User: I have a nanobody designed against a Chryseobacterium secretion system C-terminal sorting domain-containing protein. How does the starting design sit on it?

Target sequence: MKNLTTIFILLFLSLFSTSFTDHQNQWENEITECGLRMKFVKLRKTQEFEVPCKSQTKKFVIDYQLNNETVKLNFYNKSKKLIQSAELSGISKKEVSLDYSGSFVVQISSKGGTGSVVIRTN

Starting nanobody: QVQLQESGGGLVQSGGSLRLSCAASRNISSFDAVGWYRQAPGNQRELVASIWFKGDTNYVDSVKGRFTISRDIAENTVYLQMNSLNPEDTAVYYCKGFEWKGFYRYHYWGKGTQVTVSS

Model: Every structure and every effect on binding described here comes from a prediction model, not a laboratory test. Numbering is sequential along each chain rather than by an antibody scheme.

The nanobody lies across a surface made mostly of strands. In CDR1, D32 forms a salt bridge with the target's K39. In CDR2, W52 covers the target's Q65 to N67, T114 and G115, while F53 rests on its K39 to V41. In CDR3, F98 and W100 lie around the target's D63, Q65, I91, S116 and V118, and R105 pairs with its D63. The binder's F103 spreads over the target's E30, T32, G35 to R37, V118 and R120, with a backbone hydrogen bond to R120.

User: How does N58I compare in affinity with the parent, meaning the best design so far?

Model: It is predicted to fall far short. N58, in CDR2, only grazes the target's N67 and N68, yet with isoleucine the model finds no reliable binding pose. A branched hydrocarbon may suit those polar neighbors poorly, but so light a contact hardly explains the size of the loss.

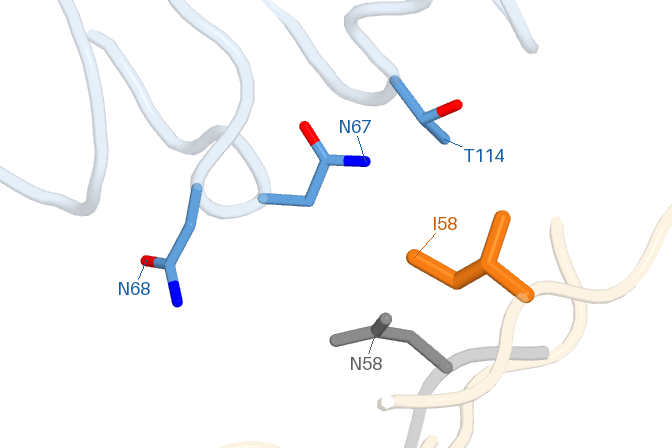
N58I beside the target's N67, N68 and T114, with the old side chain gray, the new one orange and target residues blue. Each close-up shows one of several predicted models, with close polar atoms joined by dashes; a bond that most other predictions lack is treated as absent in the text.

User: Does Y104H lose affinity?

Model: Yes, the predicted loss is large. Y104, in CDR3, lies against the target's R120, and the histidine design has no dependable pose. Tyrosine's broad, electron-rich ring is a good partner for arginine, and the smaller imidazole may be a poor substitute.

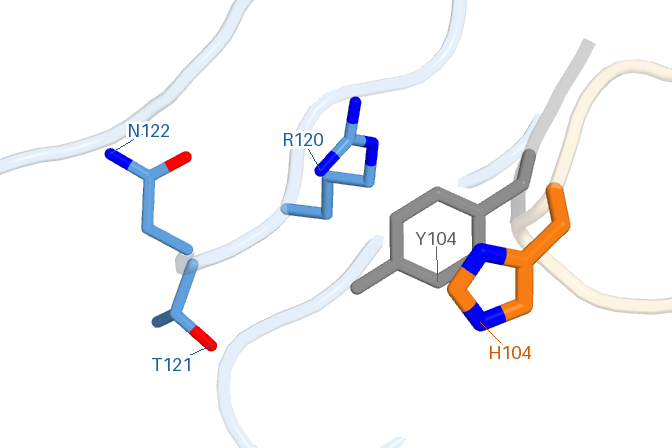
Y104H with the target's R120, T121 and N122.

User: Does D32L do anything to binding?

Model: Yes, it greatly weakens predicted binding. Leucine cannot keep the aspartate's salt bridge to the target's K39, and the complex becomes uncertain. That charge pair probably helps hold CDR1 in place.

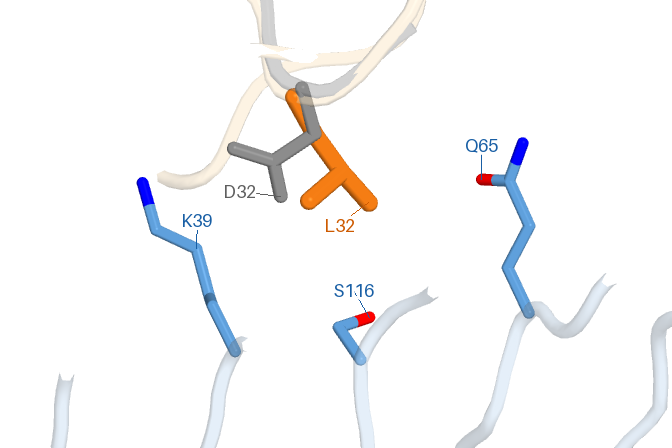
D32L with the target's K39, Q65 and S116.

User: Evaluate G102S against the parent.

Model: It is expected to underperform. G102, in CDR3, just brushes the target's R37, and with serine no clear pose emerges. The contact explains little, but glycine may allow a backbone bend that positions the neighboring F103.

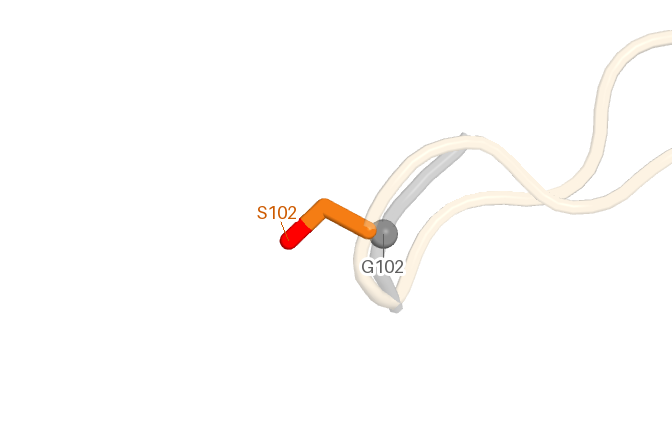
G102S, with no target residue close enough to be drawn.

User: How does Y104D compare?

Model: Its predicted affinity falls short of the parent's. Aspartate could in principle pair with the target's R120, but the ring that lay on that arginine is gone and the pose is unreliable. Together with histidine, this suggests the position needs a broad aromatic face, which an opposite charge does not replace.

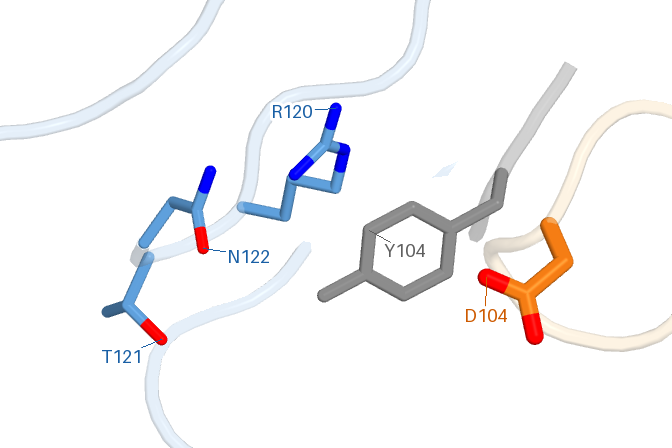
Y104D with the target's R120, T121 and N122.

User: Does K54N lose affinity?

Model: No, it gains predicted affinity and becomes the parent. K54, in CDR2, touches the target's Q26 and V41, whereas asparagine touches only V41. The loop also resettles: the binder's F53 takes over the target's T114 and G115 from W52 and leaves F40. A shorter, neutral side chain may sit more easily near the target's K39 and K42, although the contacts do not establish the cause.

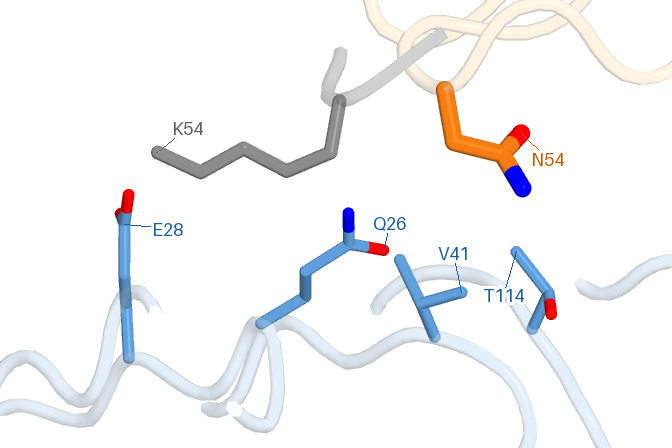
K54N with the target's Q26, E28, V41 and T114.

User: Does F53L affect binding?

Model: Yes, modelled binding is much weaker. F53 now spans the target's K39, V41, T114 and G115, and the leucine design cannot be placed with confidence. Leucine is hydrophobic too, so the patch seems to need the ring's flat shape as well.

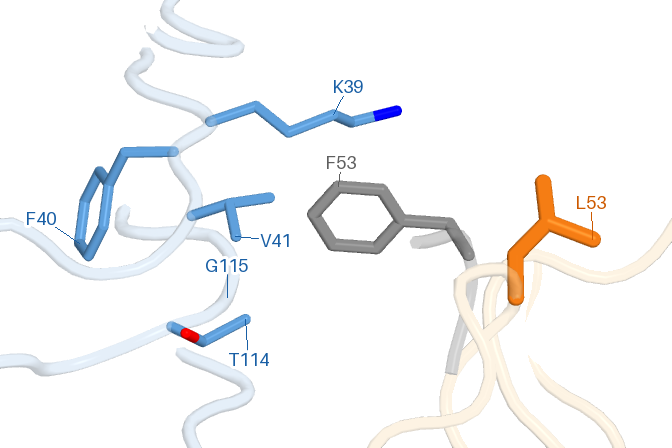
F53L with the target's K39, F40, V41, T114 and G115.

User: Evaluate W52Q.

Model: It is expected to outperform the parent, and it carries forward. The tryptophan rests on the target's Q65, L66 and N67, while glutamine instead hydrogen bonds to the backbone of its T114. The binder's A33 now reaches Q65, D32 makes a backbone hydrogen bond to that same residue, and N58 settles against N67.

In exchange, the binder's D32 loses a hydrogen bond to the target's S116, F53 leaves T114 and F98 leaves Q65. Removing a bulky ring from this largely polar patch may let neighboring residues approach it.

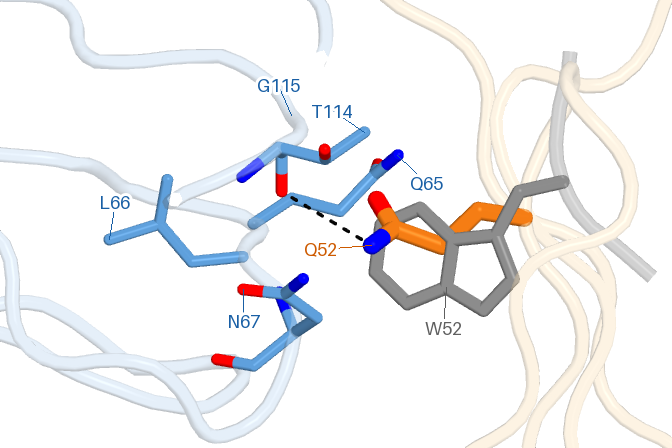
W52Q with the target's Q65, L66, N67, T114 and G115.

User: How does the design with both F53N and F103L compare?

Model: It is predicted to fall far short, with no trustworthy pose. It gives up the ring on the target's K39, V41 and G115, and also the one stretching from the target's E30 and T32 across to V118 and R120. Either loss could matter, and this design cannot separate them.

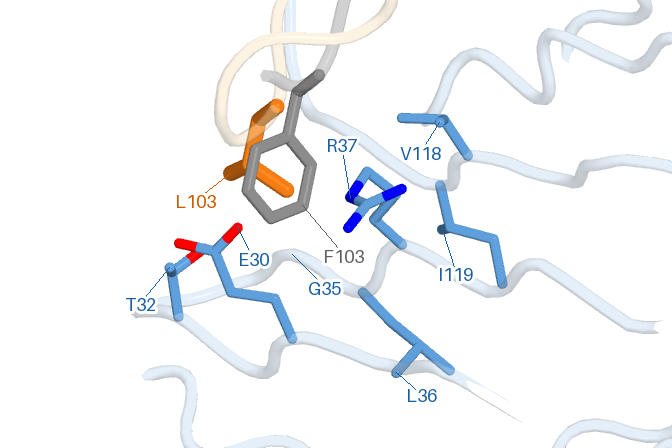
F103L with the target's E30, T32, G35, L36, R37, V118 and I119.

User: Do F98L and W100F together lose affinity?

Model: No, predicted affinity rises, and both join the parent. In CDR3, F98 touches only the target's I91, while leucine reaches Q65 as well. F100 keeps the tryptophan's packing on the target's D63, Y64, S116 and V118, though not its hydrogen bond to Q65.

Elsewhere, the binder's D32 trades its backbone bond to the target's Q65 for a hydrogen bond to S116. Its Q52 meets N67, F53 returns to T114, and N58 lets go of N68. Smaller hydrophobic side chains may fit more snugly here, but neither mutation can be credited alone.

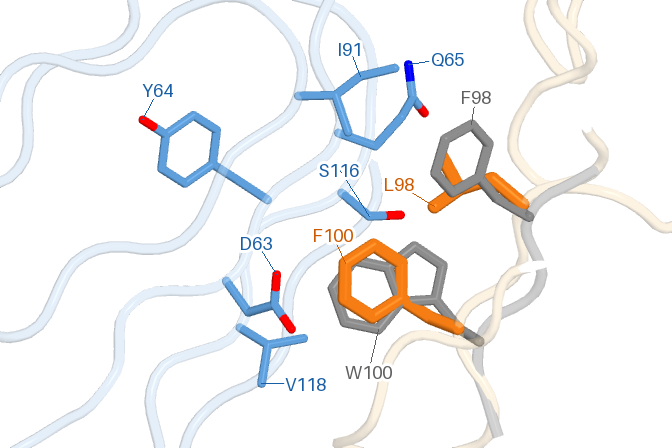
F98L and W100F with the target's D63, Y64, Q65, I91, S116 and V118.

User: Does R105L do anything to binding?

Model: Yes, it weakens predicted binding. Leucine at this CDR3 position still touches the target's D63 but cannot form arginine's salt bridge. The binder's F53 also slips off T114, and L98 off Q65. The charge apparently supplies something packing alone does not.

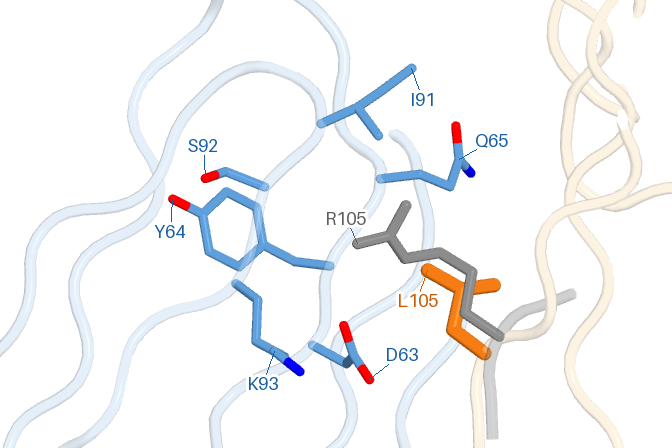
R105L with the target's D63, Y64, Q65, I91, S92 and K93.

User: Evaluate A33S.

Model: It is expected to match the parent, which stays unchanged. Alanine and serine at this CDR1 position both rest on the target's Q65, and the added hydroxyl shows no new interaction.

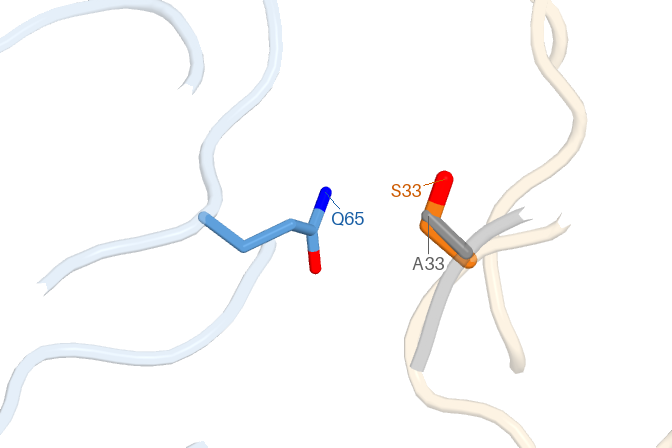
A33S with the target's Q65.

User: How does K101R compare?

Model: Its predicted affinity is about the same, so the parent keeps lysine. Neither side chain at this CDR3 position makes lasting contact with the target, and the positive charge is preserved.

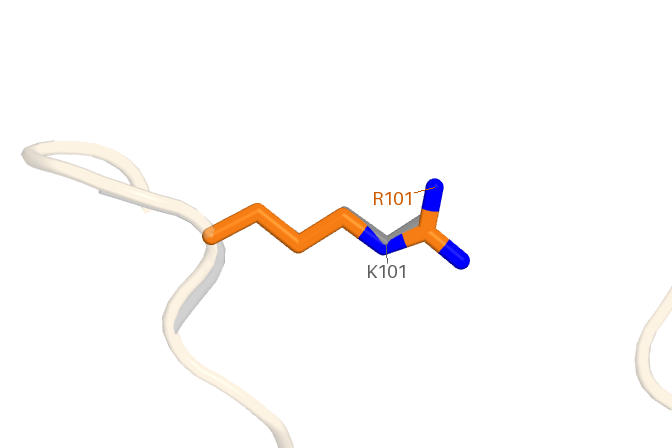
K101R, with no target residue near enough to be drawn.

User: Does F53N on its own lose affinity?

Model: Yes, the computed loss is large, and the pose is uncertain. A small amide probably cannot cover the target's K39, V41, T114 and G115 as the ring does. This mutation may have been enough to spoil the earlier pair, which leaves the effect of F103L unknown.

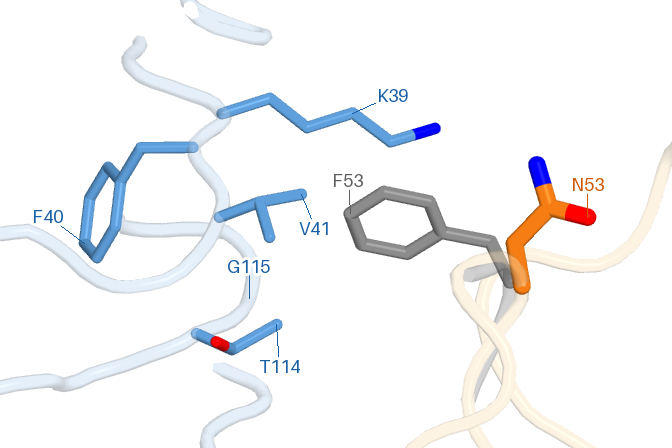
F53N laid onto the earlier design's pose, with the target's K39, F40, V41, T114 and G115.

User: Do D32A and F53W together change binding?

Model: Yes, they sharply weaken predicted binding, and no convincing pose remains. Alanine removes both the salt bridge to the target's K39 and the hydrogen bond to its S116, while tryptophan brings a larger ring to the patch around V41. Since D32L is already so costly, the blame cannot be pinned on tryptophan.

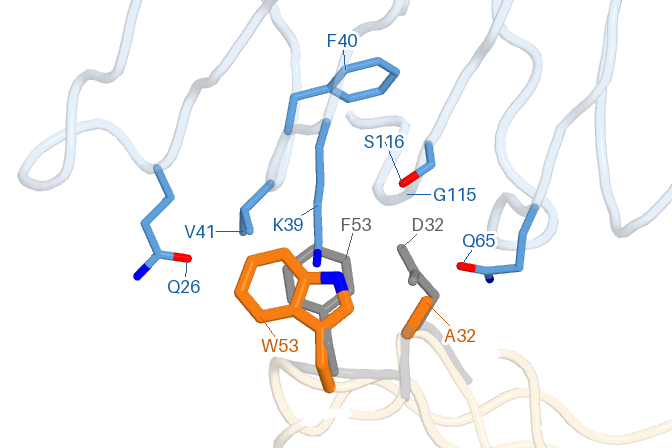
D32A and F53W laid onto the earlier design's pose, with the target's Q26, K39, F40, V41, Q65, G115 and S116.

User: Evaluate F53H.

Model: It is expected to underperform by a wide margin, again without a reliable pose. Histidine offers the target's K39, V41, T114 and G115 a flat ring, but a smaller, more polar one. Taken with leucine and asparagine, this suggests the patch needs phenylalanine's combination of size, flatness and hydrophobicity.

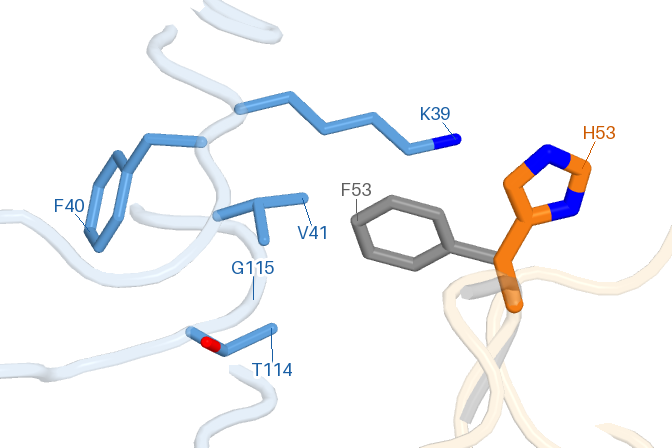
F53H laid onto the earlier design's pose, with the target's K39, F40, V41, T114 and G115.

User: How does A33S combined with H107D compare?

Model: It is predicted to outperform the parent, and both mutations are kept. Serine rests on the target's Q65 as alanine does, and neither histidine nor aspartate at 107, in CDR3, steadily touches the target. A33S alone is neutral, which points to H107D or the combination, but the contacts do not explain the gain.

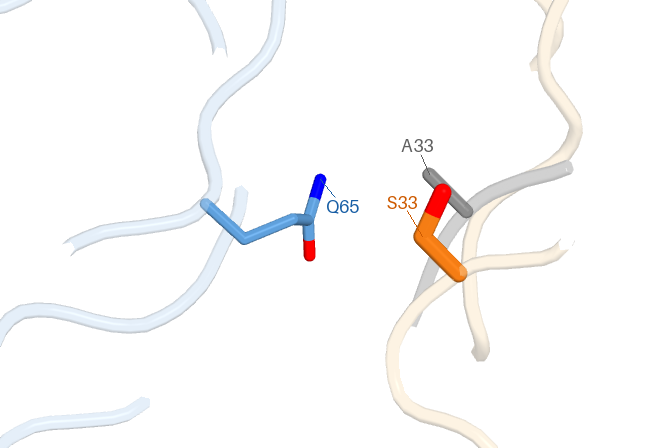
A33S beside the target's Q65.

User: Which design is best overall, and what does this target want from a binder?

Model: The best is that last design, carrying A33S, W52Q, K54N, F98L, W100F and H107D. Its modelled interface is confident, and its predicted binding is far better than the starting design's.

Final nanobody: QVQLQESGGGLVQSGGSLRLSCAASRNISSFDSVGWYRQAPGNQRELVASIQFNGDTNYVDSVKGRFTISRDIAENTVYLQMNSLNPEDTAVYYCKGLEFKGFYRYDYWGKGTQVTVSS

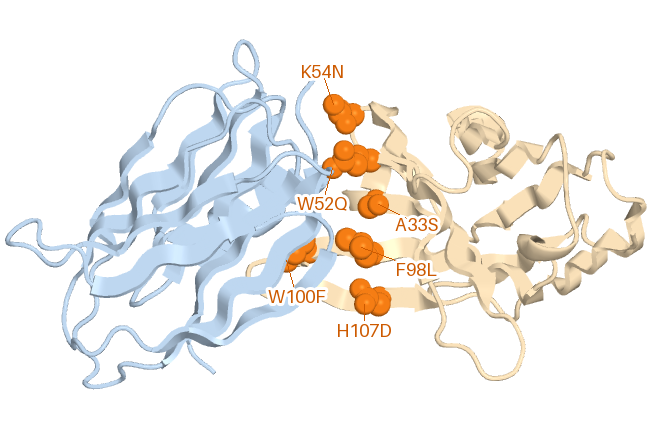
The whole final complex, with the target pale blue, the binder pale orange and side chains that differ from the start as orange spheres.

The predictions favor a binder with two charge pairs, D32 to the target's K39 and R105 to its D63. They also favor F53 on the target's V41 patch and Y104 against its R120. The binder's F103 makes extensive contact, though its importance is never isolated.

Around these anchors, less bulk is favored: glutamine at binder position 52 to bond with the target's T114 backbone, asparagine at 54, and leucine at 98 together with phenylalanine at 100. Position 33 accepts alanine or serine, and 101 lysine or arginine. Aspartate at 107 helps alongside S33, for unclear reasons.

The predictions argue against replacing either salt bridge with a hydrocarbon side chain, putting smaller or more polar residues at 53 or 104, and introducing isoleucine at 58 or serine at 102, however slight the original contacts at those two positions look.